Scientist: The target is a bacterial FMN-dependent NADH-azoreductase.

Target sequence: MTKLLHISASPRGEKSKSRALALAHIKNRIATDPALQVDTIDLWDEVLPQFDGDWAAAKMTLFGEGEMTDEMQANWTHLTEITNRFTAADHYVFNVPMWNSGIPYRLKQYIDIITQPGFYTGSHPRPDIMAFCLARQQR

Starting binder: GPSIRIKEDGKKINVIIDVPPGTSLSEALRMVEKALPRVIELLKKKGKLDEVDPVLIKVRVIED

Modelled complex:
Amino acid sequence: MTKLLHISASPRGEKSKSRALALAHIKNRIATDPALQVDTIDLWDEVLPQFDGDWAAAKMTLFGEGEMTDEMQANWTHLTEITNRFTAADHYVFNVPMWNSGIPYRLKQYIDIITQPGFYTGSHPRPDIMAFCLARQQR
Amino acid sequence: GPSIRIKEDGKKINVIIDVPPGTSLSEALRMVEKALPRVIELLKKKGKLDEVDPVLIKVRVIED
């Protein structure tokens, strides 16, 4: 019923300290709400669609301009699946390694997908976002 | 407008991003994305980065 989306941006898997902190937090949430459904995305295991000219052309077919190729249709479907998975959750927990004062490129790519104008325009009544971030001396 | 507050509790650093009611999920997420490098740079300038645990960032809606 209540869903928590956990987005892991660390390429280190089980060795990631930010991931361990996020999972400990989620475990505590489950202890207080045993019906909580947890969905985990490992961004380094995901295939993320490209934002290129074919994407722009696919968006224009919604306004009756041009034809959508099979590849464009597949990308559009994949993009909507990613976005729907994100918006279906009530709570968001990220674990993020910080590299050179920035976020990993896979996380940037994911954020660009789910913030794309025209896909998700509604307001979330009370955004519940937590990010466990490692900046230094963390493997 | 939105605000960023840093709270230190021993080696734990909590960053709270206060947003107005009605702030979209996308806008809140972009604020988290942009806040992280700036907080880390601030901690580096103060010489505190090596002394703290990983940073926790939380978005909070401002109550009326």

All structures and binding effects discussed here are computed predictions, not laboratory measurements.

The first round combines L29F, R30E and E33D in the binder's helix with K58R in its third strand. What happens?

Colleague: The modelled interaction is about as strong as before, so the starting design remains the current lead. F29 trades target F86 for M130 and F132, while E30 and D33 give up the salt bridges to target D112 and K108, and the binder shifts. New packing may offset lost charge pairing, but the individual effects cannot be separated.

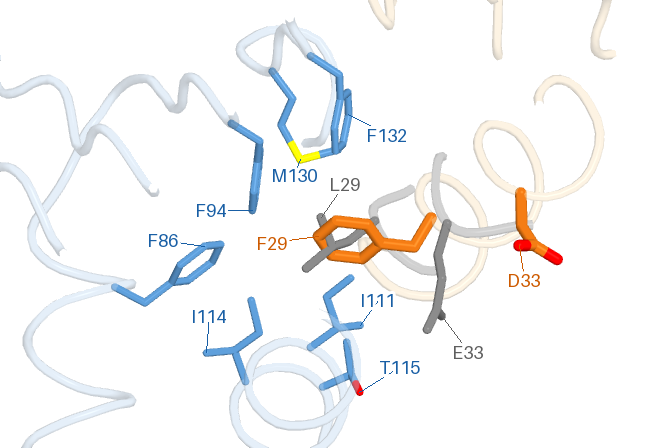
Binder L29F and E33D near target F86, F94, I111, M130 and F132, with old side chains gray, new ones orange and target residues blue. Here and below, any dashes link polar atoms that lie close in one sampled model; some don't hold up in repeat predictions, and the text doesn't count them.

Scientist: What about V61Y, in the third strand?

Colleague: It is level by the score and is not kept. Tyrosine lies against target R126 and P127, as valine does, so the larger ring finds no new partner.

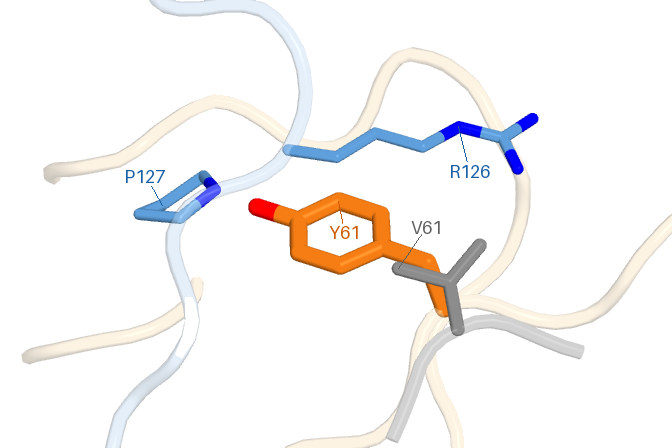
Binder V61Y beside target R126 and P127.

Scientist: And L49F, in the loop after the helix?

Colleague: The modelled interface improves greatly, making this the current lead. Leucine only grazes target R136, whereas phenylalanine settles against W99, N100 and A135. Binder V39 and K44 also gain packing with target M98 and N100, respectively. The broad aromatic ring probably anchors this end of the binder.

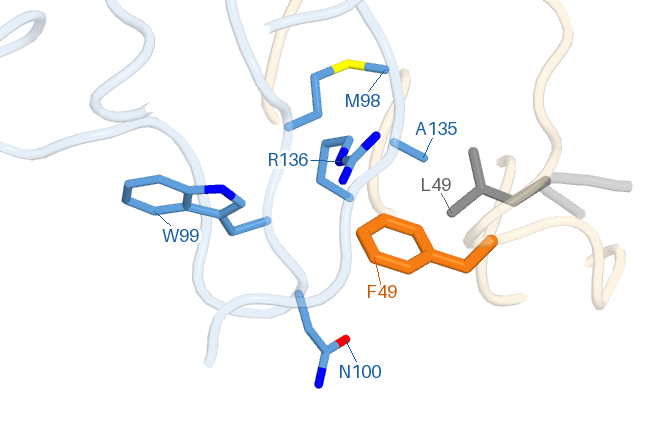
Binder L49F near target W99, N100 and A135, with the old binder superimposed on the new pose.

Scientist: How does A28E, in the helix, fare?

Colleague: The modelled interaction gets much weaker, so alanine stays. Both side chains rest on target P127, and the contacts alone do not explain the loss. A larger, charged group may be costly against that nonpolar ring.

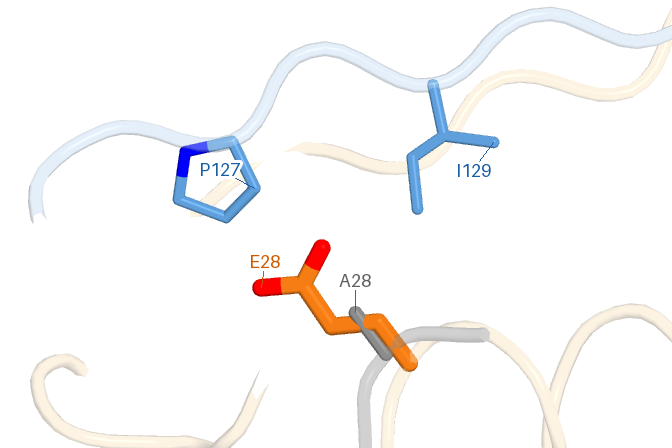
Binder A28E beside target P127 and I129.

Scientist: What does L43Q do, further along the helix?

Colleague: It is far inferior by the score and is dropped. Leucine lightly touches target M98 and A135, while glutamine lies against R136. The binder moves, and its R30 loses the salt bridge to target D112. Despite its slight contact, the leucine may help hold the binder in position.

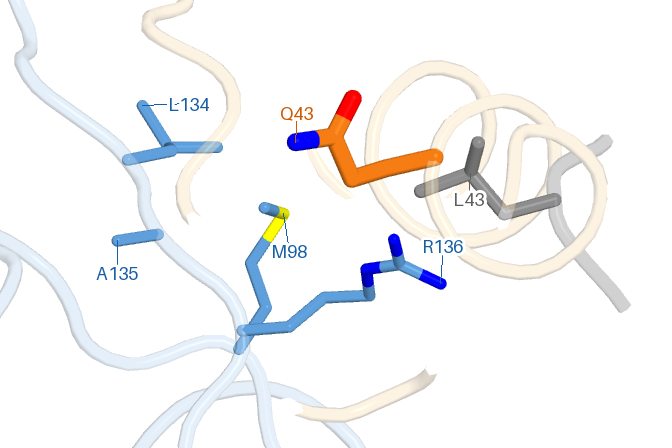
Binder L43Q among target M98, L134, A135 and R136.

Scientist: Suppose the helix takes L25Q, L29R, L36F and K44E together?

Colleague: The modelled interface deteriorates sharply, and none is retained. The variant cannot be placed reliably, so its contacts are unknown. In the current lead, L25 and L29 cover a hydrophobic patch including target F86, Y92, F94 and I111, and binder K44 hydrogen-bonds to target N100. Burying polar or charged groups in that patch is a plausible penalty, though no substitution is isolated.

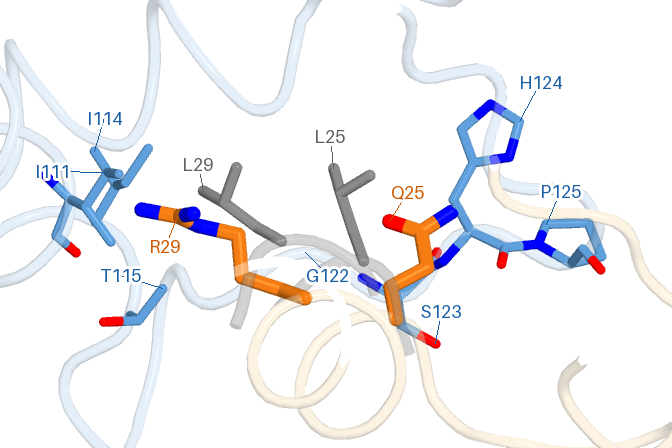
Binder L29R and L25Q near target I111, I114, T115 and H124, with the variant overlaid on the earlier design's pose.

Scientist: Next come L25A and A28V in the helix, F49R in the loop and L56H in the third strand. What is the result?

Colleague: A much weaker modelled interaction, so the current lead stands. A25 keeps only target H124 of leucine's partners, and V28 just brushes target P127 and I129. R49 leaves target W99, N100 and A135 for Q137, while H56 loses target F132. Thinner hydrophobic packing at several sites is the likely cause.

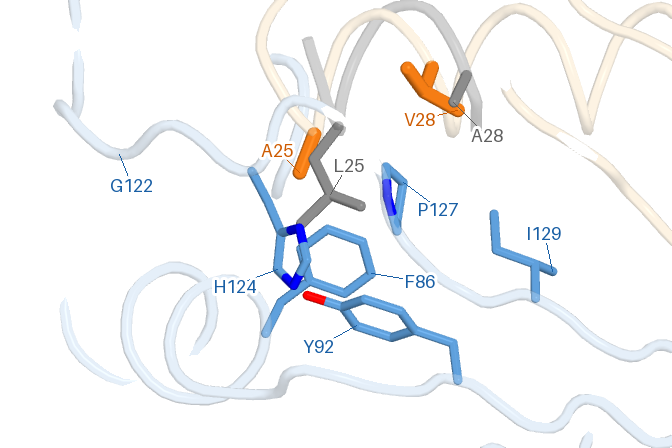
Binder L25A and A28V near target F86, Y92, H124, P127 and I129.

Scientist: How about S26D, L29S and L36F in the helix, plus V59I in the third strand?

Colleague: By the score, that set is far inferior, and it is discarded. No dependable placement emerges. Small, polar serine presumably cannot replace binder L29 against target F86, F94, I111 and I114, but the other substitutions may contribute.

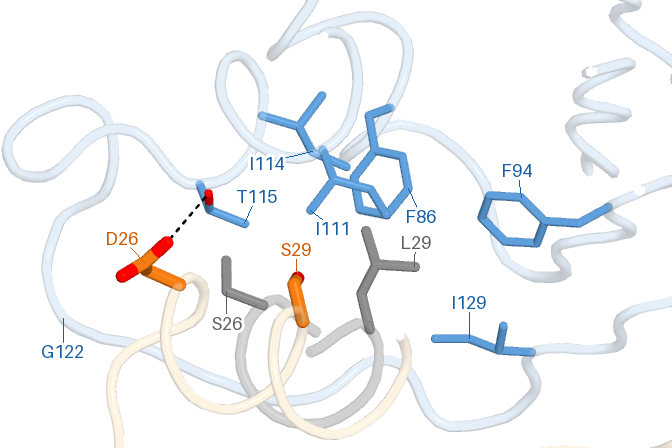
Binder L29S and S26D near target F86, F94, I111, I114 and T115.

Scientist: And L36F by itself?

Colleague: The modelled interaction gets stronger, and F36 joins F49 in the current lead. Leucine touches target M98, I103 and C133; phenylalanine keeps I103 and exchanges the others for V96 and L107. It seems to fill this hydrophobic site better, which suggests that the two earlier sets containing it suffer from their other substitutions.

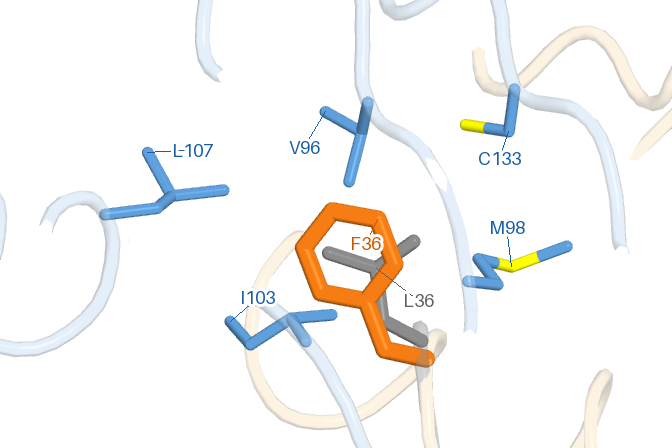
Binder L36F among target V96, M98, I103, L107 and C133.

Scientist: What comes of L25V, near the start of the helix?

Colleague: The modelled interface deteriorates, so the current lead keeps leucine. Valine holds target F86 and Y92 and picks up I129, but loses Y120, H124 and P127. Binder K44 also lets go of target N100. In this setting, the shorter side chain may leave too much of the patch uncovered.

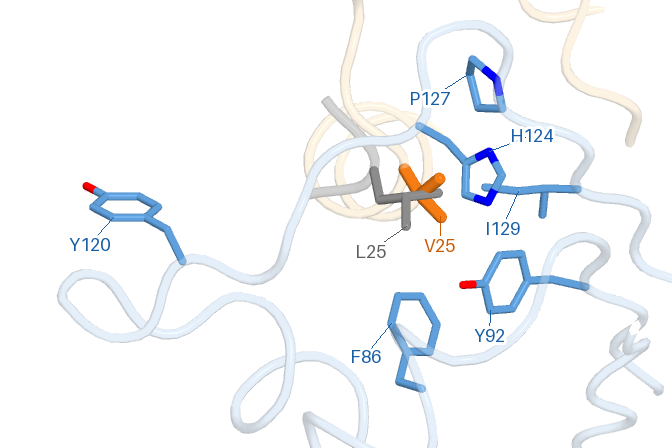
Binder L25V near target F86, Y92, Y120, H124, P127 and I129.

Scientist: What does K58R do alone?

Colleague: It leaves the modelled interaction essentially unchanged and is not adopted. Both side chains are long and positive, and both merely skim target I129 and M130.

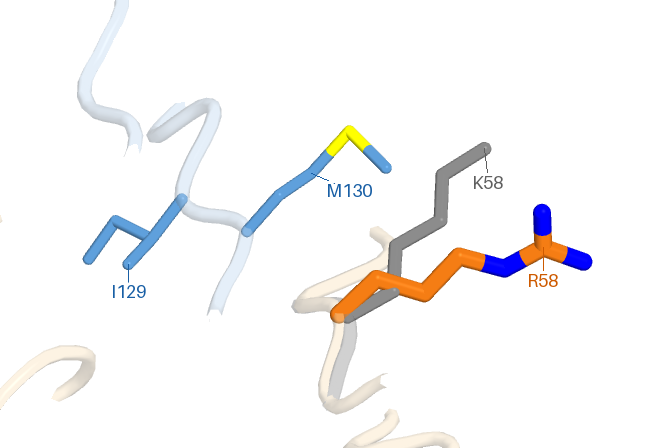
Binder K58R beside target I129 and M130.

Scientist: This round combines L25G, F49V and L56M with E63T in the binder's tail. How does it compare?

Colleague: It is inferior by the score, and the current lead holds. G25 has no side chain to pack with, V49 loses target W99 and N100, and M56 loses target F132. T63 gives up a salt bridge to target R126. Lost packing probably matters, although the blame cannot be assigned to one position.

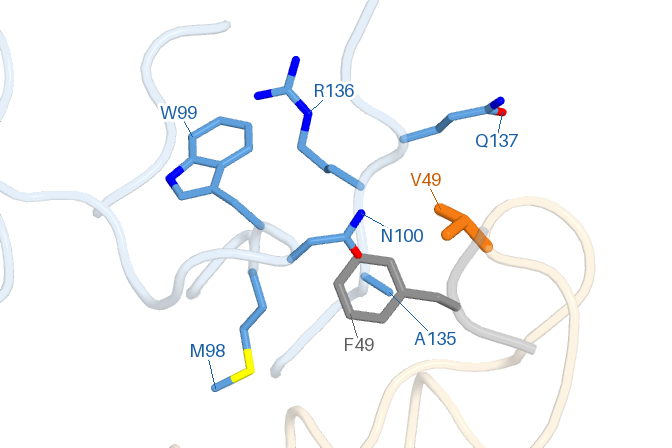
Binder F49V near target W99, N100, A135, R136 and Q137.

Scientist: And E63P, with nothing else changed?

Colleague: The two designs are about equal by the score, so glutamate stays. Proline makes no lasting target contact, which suggests that the salt bridge to target R126 adds little. Charge pairs on a chain's tail often compete with water.

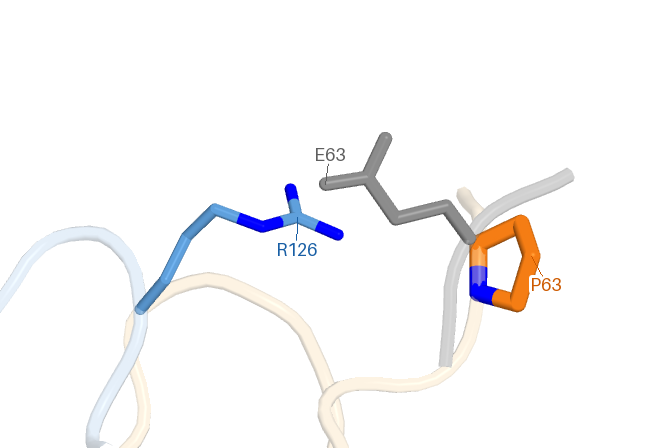
Binder E63P beside target R126.

Scientist: Back in the third strand, what happens with K58V?

Colleague: The modelled interaction becomes far weaker, and valine is rejected. Like lysine, it makes only glancing contact around target M130, yet the binder shifts. Its V39, I40 and K44 lose contacts with target M98, G102 and N100, respectively. Since arginine is tolerated, length or positive charge may matter, but the local contacts do not show why.

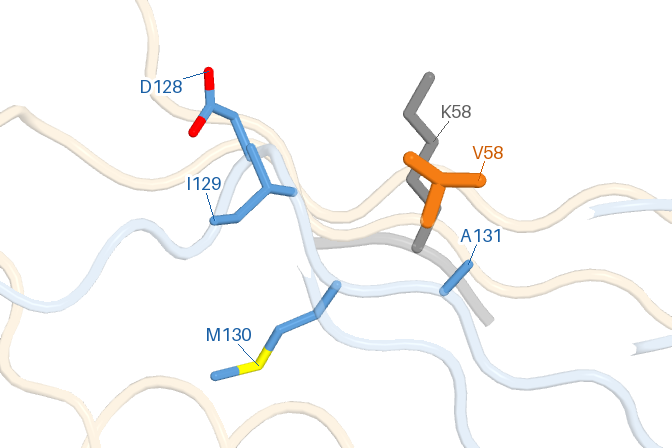
Binder K58V near target D128, I129, M130 and A131.

Scientist: How does L56I fare, on the same strand?

Colleague: The modelled interface holds steady, and leucine is retained. Isoleucine keeps target F132 while losing M130, so a similar hydrophobic side chain against F132 appears sufficient.

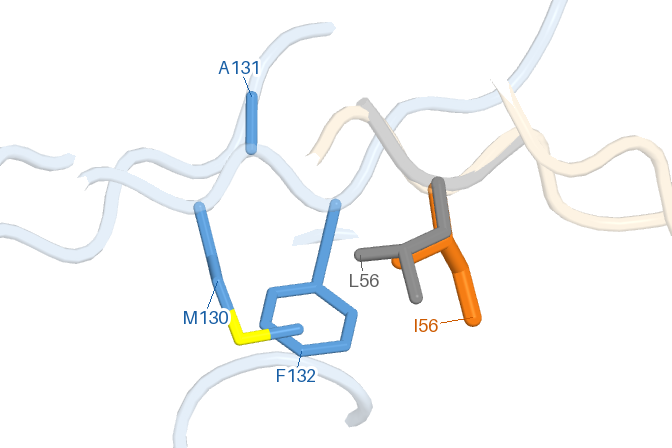
Binder L56I beside target M130, A131 and F132.

Scientist: What about F49P in the loop?

Colleague: The modelled interface deteriorates greatly, so F49 remains. Proline retains target R136 but loses W99, N100 and A135. The binder also moves, with L25 and L29 losing target H124 and I111, respectively. This supports the idea of an aromatic anchor, though proline may also distort the loop.

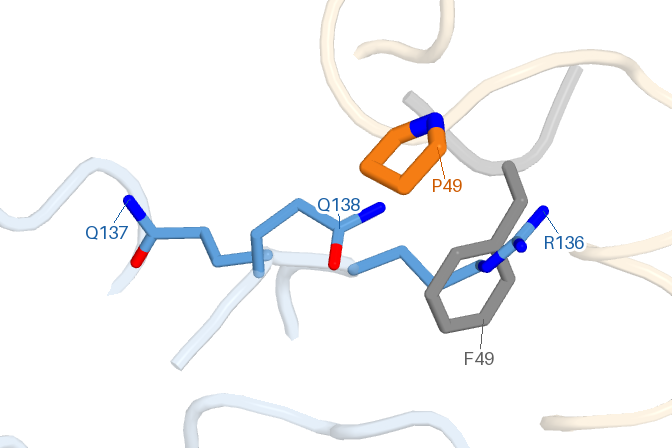
Binder F49P near target R136, Q137 and Q138, with the old binder superimposed on the new pose.

Scientist: Take L29F and E33R in the helix, with E51K and D53E in the following loop. What then?

Colleague: That design is far inferior by the score and is set aside. F29 adds target T115, M130 and F132, but R33 leaves target I111, and in the shifted complex binder F36 loses target V96. The two loop positions have little contact before or after. Both rounds containing L29F move the binder, so its bulk may be responsible, although it is never isolated.

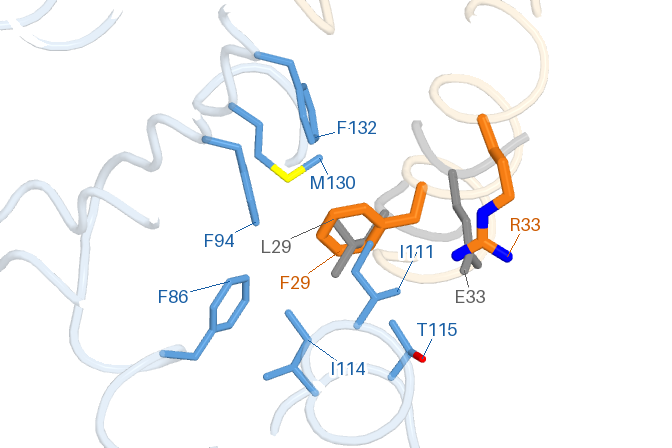
Binder L29F and E33R near target F94, I111, I114, M130 and F132.

Scientist: And L25V, S26F, F36M and P37E, all in the helix?

Colleague: The modelled interface improves, and all four enter the current lead. Where serine hardly reaches the target, F26 lies against its F86, T87, I114, T115 and Y120. V25 meets target F86, Y92, P127 and I129. M36 keeps target V96, I103 and L107 and adds C133. E37 only brushes target K108, though replacing proline may steady the helix.

Since L25V alone is unfavorable, its companions evidently compensate. F26 may cover surface that valine vacates, including target Y120, but the gain belongs to the combination.

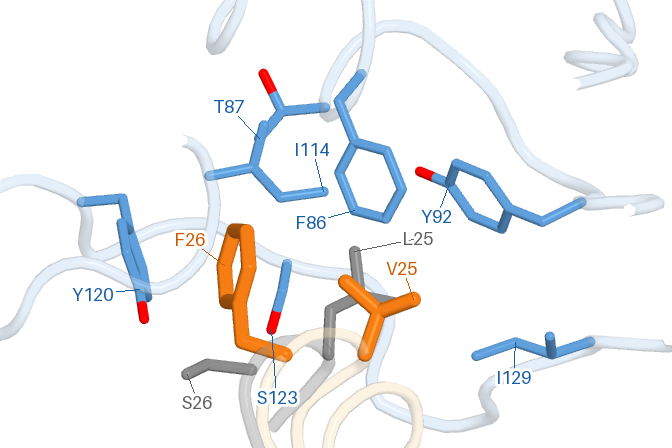
Binder L25V and S26F near target F86, T87, Y92, I114, Y120 and I129.

Scientist: Which design is best overall?

Colleague: That one, which is far superior to the start by the score and has a confidently predicted interface. Relative to the start, it carries L25V, S26F, L36M, P37E and L49F.

Final binder: GPSIRIKEDGKKINVIIDVPPGTSVFEALRMVEKAMERVIELLKKKGKFDEVDPVLIKVRVIED

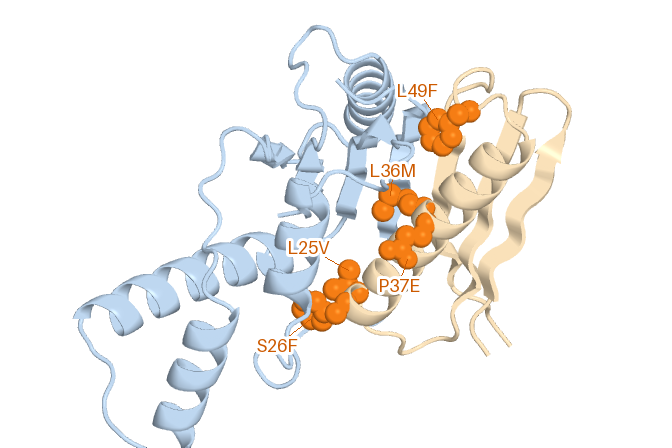
The final complex, with the target pale blue, the binder pale orange and side chains that differ from the start shown as orange spheres.

Scientist: So what does this target want from a binder?

Colleague: The predictions favor a hydrophobic helix face, an aromatic loop anchor and a paired strand. On the helix, positions 25, 26 and 29 cover the target patch around F86, Y92, F94 and I114. Leucine suits 29, and valine at 25 is favored only in the combination that includes F26. Position 36 suits phenylalanine or, in that same combination, methionine, both reaching target V96, I103 and L107. Binder R30 pairs with target D112, and binder K44 hydrogen-bonds to target N100, though neither is tested alone.

In the loop, phenylalanine at 49, against target W99, N100 and A135, gives the clearest predicted gain from a single substitution. In the strand, binder V55, I57 and V59 form backbone hydrogen bonds with target C133, A131 and I129, respectively, while leucine or isoleucine at 56 covers target F132.

The predictions disfavor glutamate in place of the binder's small A28, glutamine at 43, proline at 49 and valine in place of lysine or arginine at 58. Combinations that strip hydrophobic bulk from 25, 29 or 49, or make them polar, also fare poorly unless nearby packing appears to compensate. Positions 61 and 63 look more forgiving, at least for the substitutions tried.